# Side-chain swaps in a minibinder against a YolD-like family protein

The target is a YolD-like family protein.

Target sequence: MASKILDPLVTKFILPEHAEMLRQYHEDKKLIEKPIIEEDELAEFCYRISDSRQYDYALTISWWKETKEGRGVIESAWGWVEKFDSTFKQIKLKNDEDFWWIPVENVVKVDK

Starting binder sequence: SEDEDIAEAVALYLLKKSPDADVIIRRVKDDDGNDIPLPVPEKGDEESFQLSYKFYKKFKERRKQQ

Structure prediction before any mutation:
């Protein structure tokens, strides 16, 4: 069913505003709920973040970002953890091009 | 300092696991009698204290192996 909607021939005969509705429908289906992280894996993420600050090395951090009532997407970025804000419960990840404020509760993966 | 870096890792763990909790630092004695900065939930009980201390020791031991 979904493949028929994306068929190039079918798309050619659909009005532009209808094509946009179909694209949004397919994007919405890709949204996920906040992942549950195992305790040992969570501890590893926390250790690695703190360790990276002490020894000044970069990390790739993946986090869940809510985009629609309880559902969202996974975003990833590479950089150095510049600071941890315990009041706002966020970490700041930064590289030469950009920076991100990542809620600690939404971190789902940390790779060296 | 090393103790402060370990405390940061414990605080991150607590905030990830309990996002609505406020975390405070208690200065406590470790098993060797040293003063350490231990993050704990502000309204936590003895069980939550033991969990924080468990992870503090785990992270400190891992740091020794680096």
């Amino acid at each position: 069913m979904a493949s028929k909607i994306l068929d190039p021939l079918v798309t050619k005969f659909i009005l532009p505003e209808h094509a946009e509705m179909l694209r949004q429908y397919h994007e919405d289906k890709k949204l996920i709920e906040k992942p549950i992280i195992e305790e040992d894996e969570l501890a590893e993420f926390c250790y690695r973040i703190s360790d990276s600050r002490q020894y000044d090395y970069a990390l790739t951090i993946s986090w869940w970002k809510e985009t629609k009532e309880g559902r969202g997407v996974i975003e990833s970025a590479w950089g150095w953890v510049e600071k941890f804000d315990s009041t706002f419960k966020q970490i700041k990840l930064k590289n030469d091009e950009d920076f991100w404020w990542i809620p600690v509760e939404n971190v789902v993966k940390v790779d060296k | 300092s090393e103790d402060e870096d370990i405390a940061e890792a414990v605080a991150l763990y607590l905030l990830k696991k309990s996002p609505d909790a406020d975390v405070i630092i208690r200065r406590v004695k470790d098993d060797d009698g040293n003063d350490i900065p231990l993050p704990v939930p502000e309204k936590g009980d003895e069980e939550s204290f033991q969990l924080s201390y468990k992870f503090y020791k785990k992270f400190k031991e891992r740091r020794k192996q680096q």

Every structure and binding outcome here comes from prediction, and none from measurement.

## 1. Pro19Tyr

Binder Pro19, in the loop after helix 1, rests against target Glu105, and its backbone hydrogen-bonds to target Lys89. If Pro19Tyr is engineered into this binder, the target is predicted to find it a far looser partner. The variant cannot be placed reliably, so I can only suggest that proline's rigid ring helps shape this loop. The starting design remains the current lead.

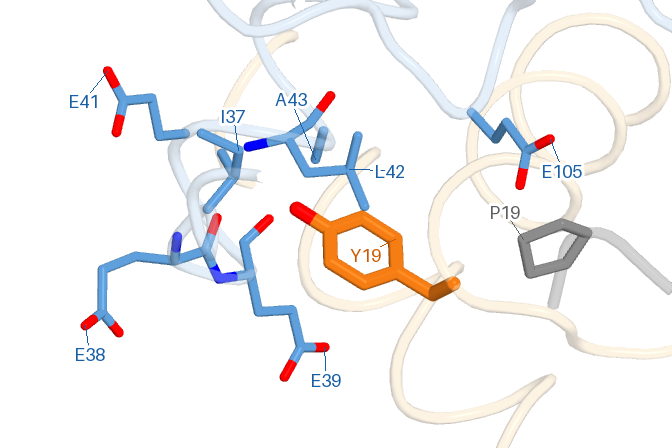
Pro19Tyr superposed on the earlier pose, with the old side chain gray, the new one orange and target residues, including Leu42 and Glu105, blue. The close-ups each come from a single predicted structure, whose polar contacts are dashed; the text counts only contacts that most of the models share.

## 2. Leu12Gln

On helix 1, binder Leu12 sits among target Cys46, Ile49, Phe84 and Val104. With Leu12Gln, the computed affinity falls sharply, and no trustworthy binding geometry emerges. The likely cost is burying a polar amide among hydrophobic side chains that cannot replace its hydrogen bonds to water.

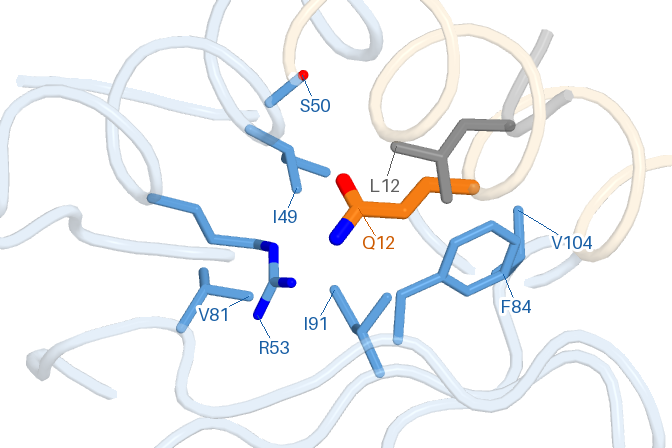
Leu12Gln superposed on the earlier pose, near target Ile49, Phe84 and Val104.

## 3. Glu8Arg

Binder Glu8, also on helix 1, hydrogen-bonds to target Ser50 and forms a salt bridge with target Arg53. The predicted binding outlook for Glu8Arg is strongly negative. Its placement is uncertain, but reversing the charge presumably turns attraction to that arginine into repulsion.

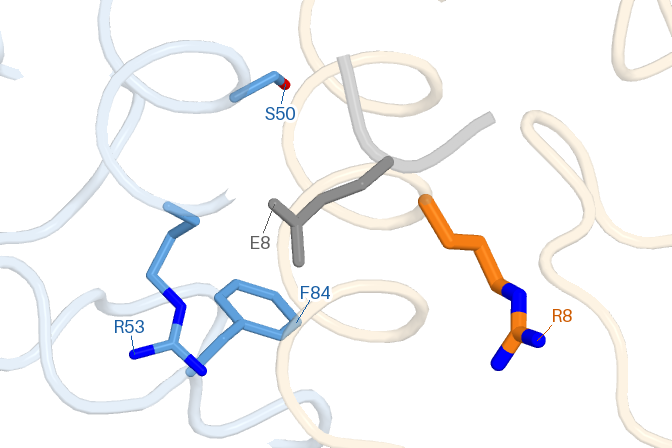
Glu8Arg with target Ser50, Arg53 and Phe84.

## 4. Asp22Glu

Asp22, in the binder's loop, makes a salt bridge with target Lys89. If Asp22Glu is built in, the target is expected to find the binder a much weaker partner. There is no dependable model of this complex, and the contacts do not explain why one extra methylene, with the charge preserved, costs so much in this design.

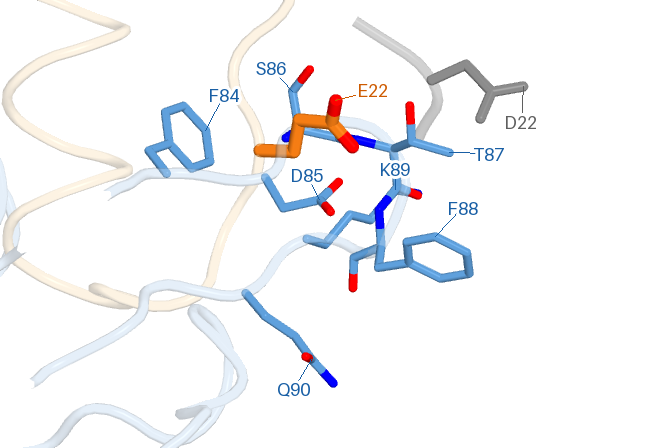
Asp22Glu overlaid on the earlier pose, beside target residues Phe84 through Gln90.

## 5. Arg62His

On helix 2, binder Arg62 pairs with target Glu44 and leans on target Tyr47, though it also lies near the like charge of target Arg48. With Arg62His, the modelled affinity falls, and the binding geometry becomes uncertain. Histidine is shorter and mostly neutral, so losing the salt bridge may outweigh any relief from repulsion.

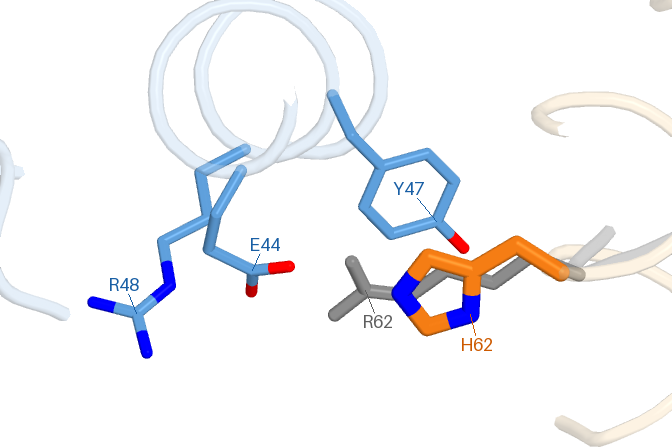
Arg62His with target Glu44, Tyr47 and Arg48.

## 6. Tyr13Phe

Binder Tyr13, on helix 1, lies across target Glu39, Leu42, Ala43 and Cys46, and hydrogen-bonds to that glutamate. For Tyr13Phe, the computed binding outlook is positive.

The ring keeps the same neighbours without the hydrogen bond, and binder Lys17 gains a salt bridge to target Glu39. My reading is that the ring does the useful work, while removing the hydroxyl frees the glutamate for a charged partner. This variant becomes the current lead.

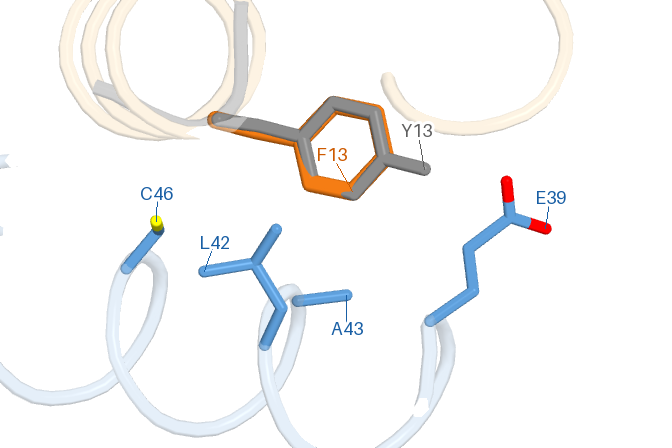
Tyr13Phe with target Glu39, Leu42, Ala43 and Cys46.

## 7. Phe59Met

Binder Phe59, on helix 2, presses against target Ala43 and Tyr47. If Phe59Met goes into the current lead, the target is predicted to find it a looser partner.

Methionine retains only target Tyr47. Binder Phe55 also loses touch with target Glu39, although binder Ala11 picks up target Phe84. A flexible chain probably seats helix 2 less well than a broad, flat ring.

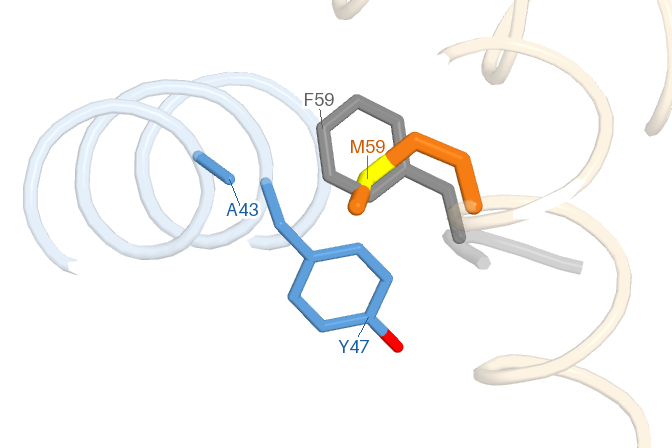
Phe59Met with target Ala43 and Tyr47.

## 8. Phe13Ala

The binder's newly installed Phe13 covers target Glu39, Leu42, Ala43 and Cys46. With Phe13Ala, the predicted affinity drops steeply, and the binder has no reliable placement. A methyl group presumably leaves most of this patch uncovered, which fits the idea that the ring matters even though the hydroxyl can go.

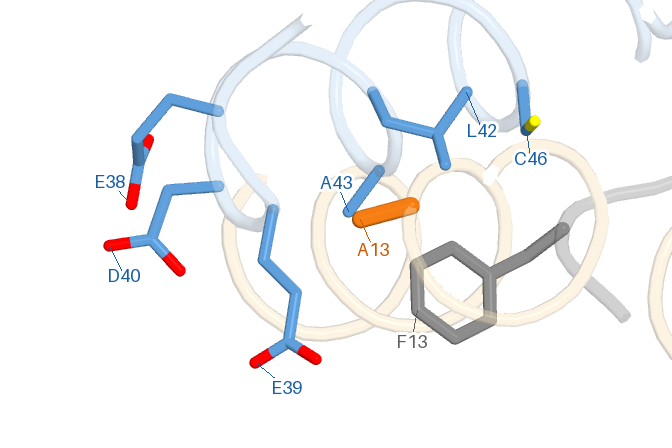
Phe13Ala overlaid on the earlier pose, near target Glu39, Leu42, Ala43 and Cys46.

## 9. Arg63Gln

From helix 2, binder Arg63 hydrogen-bonds to target Tyr47 and Gln54 and forms an ion pair with target Asp51. The modelled outlook for Arg63Gln is strongly negative. The complex is too uncertain to read new contacts from, but glutamine may lack the reach and charge to serve this polar cluster.

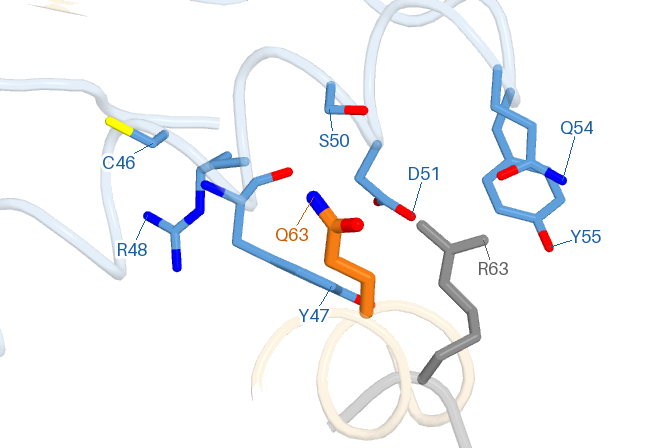
Arg63Gln superposed on the earlier pose, near target Tyr47, Asp51 and Gln54.

## 10. Ala21Asp

Binder Ala21, in the loop, hydrogen-bonds through its backbone to target Lys89. If Ala21Asp is introduced, the target is expected to find the binder a tighter partner.

The backbone bond persists, and binder Leu15 gains contact with target Val104. No new salt bridge appears, so the cause is unclear, though extra negative charge near the lysine may help. The current lead now carries Tyr13Phe/Ala21Asp.

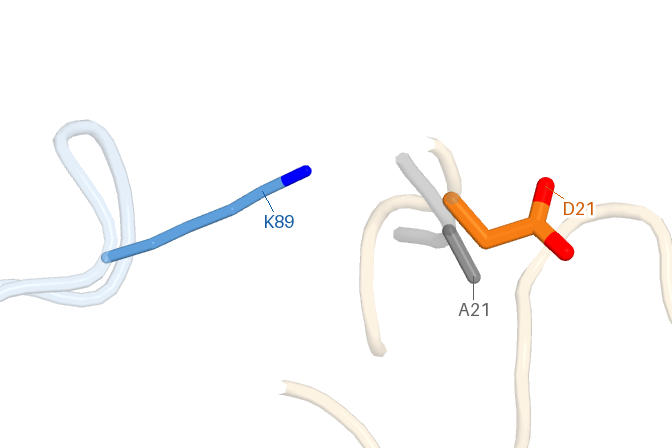
Ala21Asp with target Lys89.

## 11. Lys16Met

Binder Lys16, on helix 1, runs along target Leu42, Val104 and Glu105 and hydrogen-bonds to the backbone of target Glu105 and Val107. Its charge sits close to that of target Lys34. With Lys16Met, the computed affinity rises sharply.

Methionine nestles among target Leu42, Phe45, Cys46, Val104 and Val107. Binder Leu15 now touches target Ser86, and binder Lys17 settles against target Glu39. Meanwhile, binder Asp5 lets go of target Ser50 and Gln54, and binder Glu8 loses its hydrogen bond to that serine.

Filling a hydrophobic pocket and removing a repulsion apparently more than repay the lost hydrogen bonds. The swap joins the current lead.

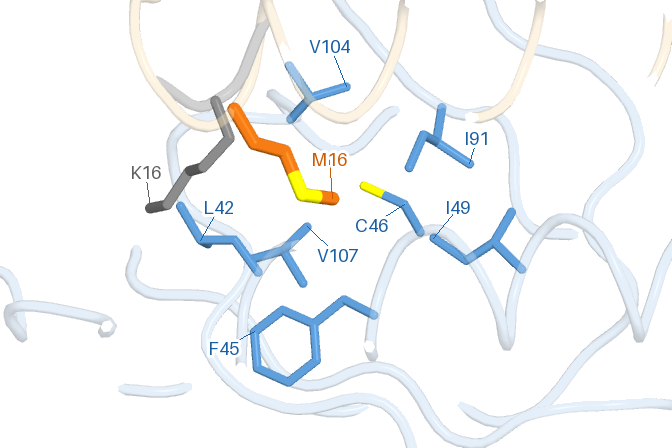
Lys16Met with target Leu42, Phe45, Cys46, Val104 and Val107.

## 12. Gln66Ile

Gln66, the binder's C-terminal residue, hydrogen-bonds to target Tyr47 and Asp51. The predicted binding outlook for Gln66Ile is roughly neutral. Isoleucine makes no lasting contact with the target, suggesting that these bonds at a probably mobile chain end are worth little. The current lead keeps glutamine.

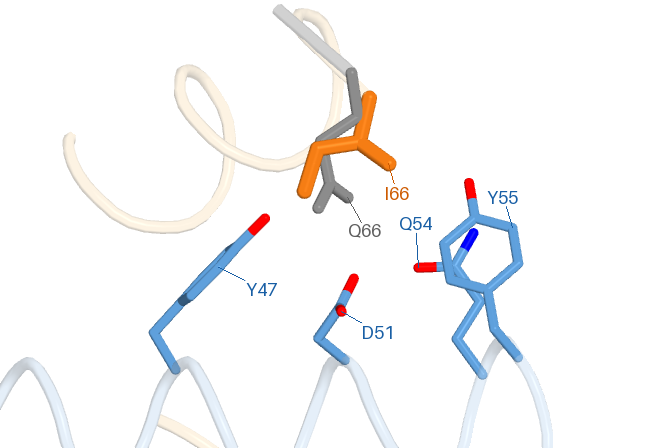
Gln66Ile with target Tyr47, Asp51, Gln54 and Tyr55.

## 13. Lys17Ser

Binder Lys17, on helix 1, lies against target Glu39 and forms a salt bridge with it. If Lys17Ser is engineered in, the target is predicted to find an essentially unchanged partner.

Serine only grazes target Leu42. The lost bridge seems to add little here, perhaps because water competes for both charges, which cautions against crediting it for the Tyr13Phe gain. Lysine stays.

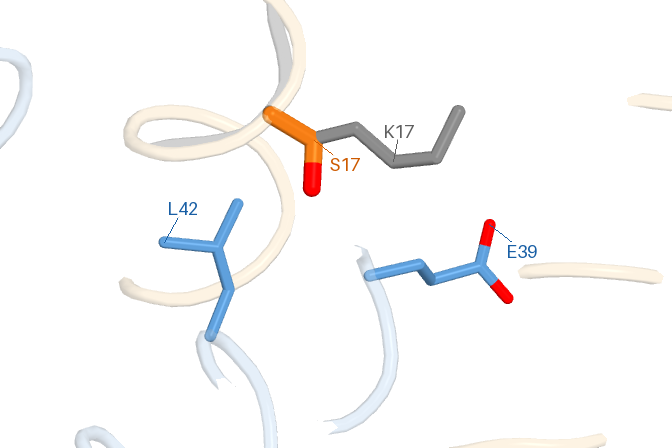
Lys17Ser with target Glu39 and Leu42.

## 14. Asp22Glu

In the current lead, binder Asp22 still pairs with target Lys89. With Asp22Glu on this background, the modelled affinity stays about where it was.

Glutamate keeps the salt bridge, so the extra length is tolerable in itself. Possibly the swaps adopted since variant 4 let the interface absorb a change that the starting design cannot. Aspartate is retained.

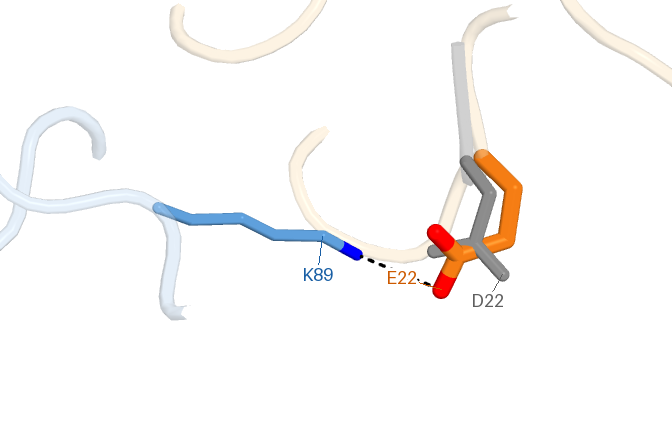
Asp22Glu with target Lys89.

## 15. Leu12Ser

Binder Leu12 still occupies the pocket lined by target Cys46, Ile49, Phe84 and Val104. For Leu12Ser, the computed outlook is strongly negative.

Serine reaches only target Cys46 and Phe84. Binder Leu15 loses target Ser86, while binder Arg63 gains a hydrogen bond to target Ser50. As with glutamine, a polar group probably suits this pocket poorly, and serine also leaves it underfilled.

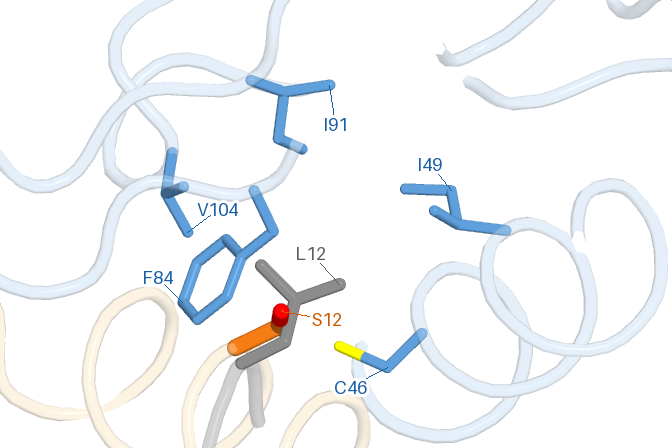
Leu12Ser with target Cys46, Ile49, Phe84, Ile91 and Val104.

## 16. Leu12Phe

This swap puts an aromatic ring where binder Leu12 meets target Cys46, Ile49, Phe84 and Val104. If Leu12Phe is built in, the target is expected to find the binder a far looser partner.

Phenylalanine keeps all those neighbours and adds target Ile91, so the contacts alone do not explain the loss. I suspect the ring is too bulky or rigid for a pocket that fits leucine. The current lead stands.

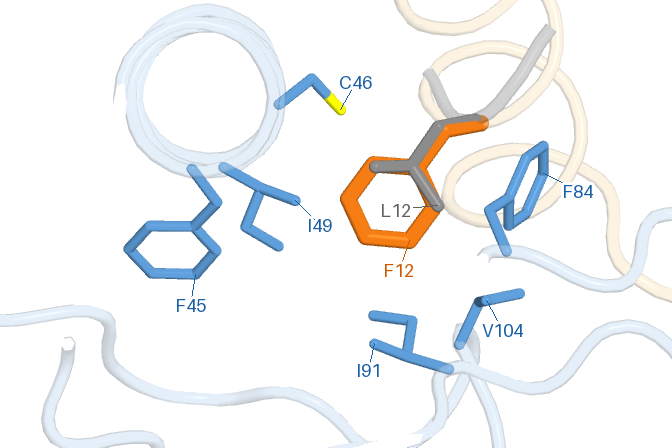
Leu12Phe with target Phe45, Cys46, Ile49, Phe84, Ile91 and Val104.

## What this target wants from a binder

The best design overall is Tyr13Phe/Lys16Met/Ala21Asp. It is predicted to bind far better than the start, and its interface is modelled with confidence.

Final binder sequence: SEDEDIAEAVALFLLMKSPDDDVIIRRVKDDDGNDIPLPVPEKGDEESFQLSYKFYKKFKERRKQQ

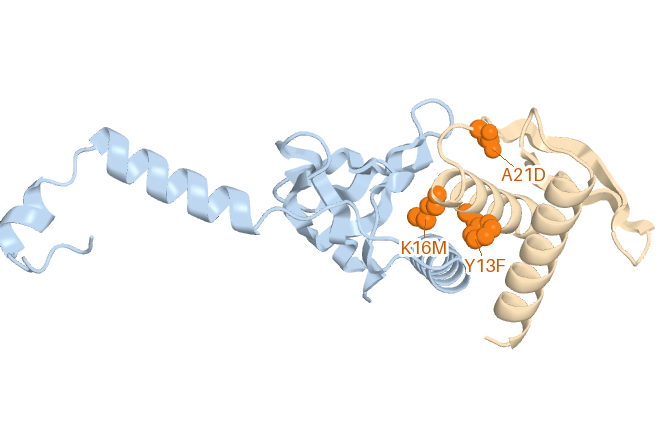
The final complex, with the target pale blue, the binder pale orange and the Tyr13Phe/Lys16Met/Ala21Asp side chains as orange spheres.

The predictions favor a closely fitted hydrophobic core on binder helix 1, facing the surface around target Leu42, Cys46, Phe84 and Val104. That means leucine at binder position 12, phenylalanine at 13 and methionine at 16. On helix 2, they prefer phenylalanine to methionine at 59, against target Ala43 and Tyr47.

Around that core they favor complementary charge: an acid at binder position 8 for target Arg53, acids at 21 and 22 near target Lys89, and arginines at 62 and 63 facing target Glu44 and Gln54, respectively. In the final design, binder positions 17 and 66 tolerate the swaps tried, and either acid serves at 22.

The predictions argue against polar, undersized or aromatic side chains at binder position 12, removing the ring at 13, reversing the charge at 8, trading the proline at 19 for tyrosine, and replacing the arginines at 62 and 63 with shorter, neutral residues.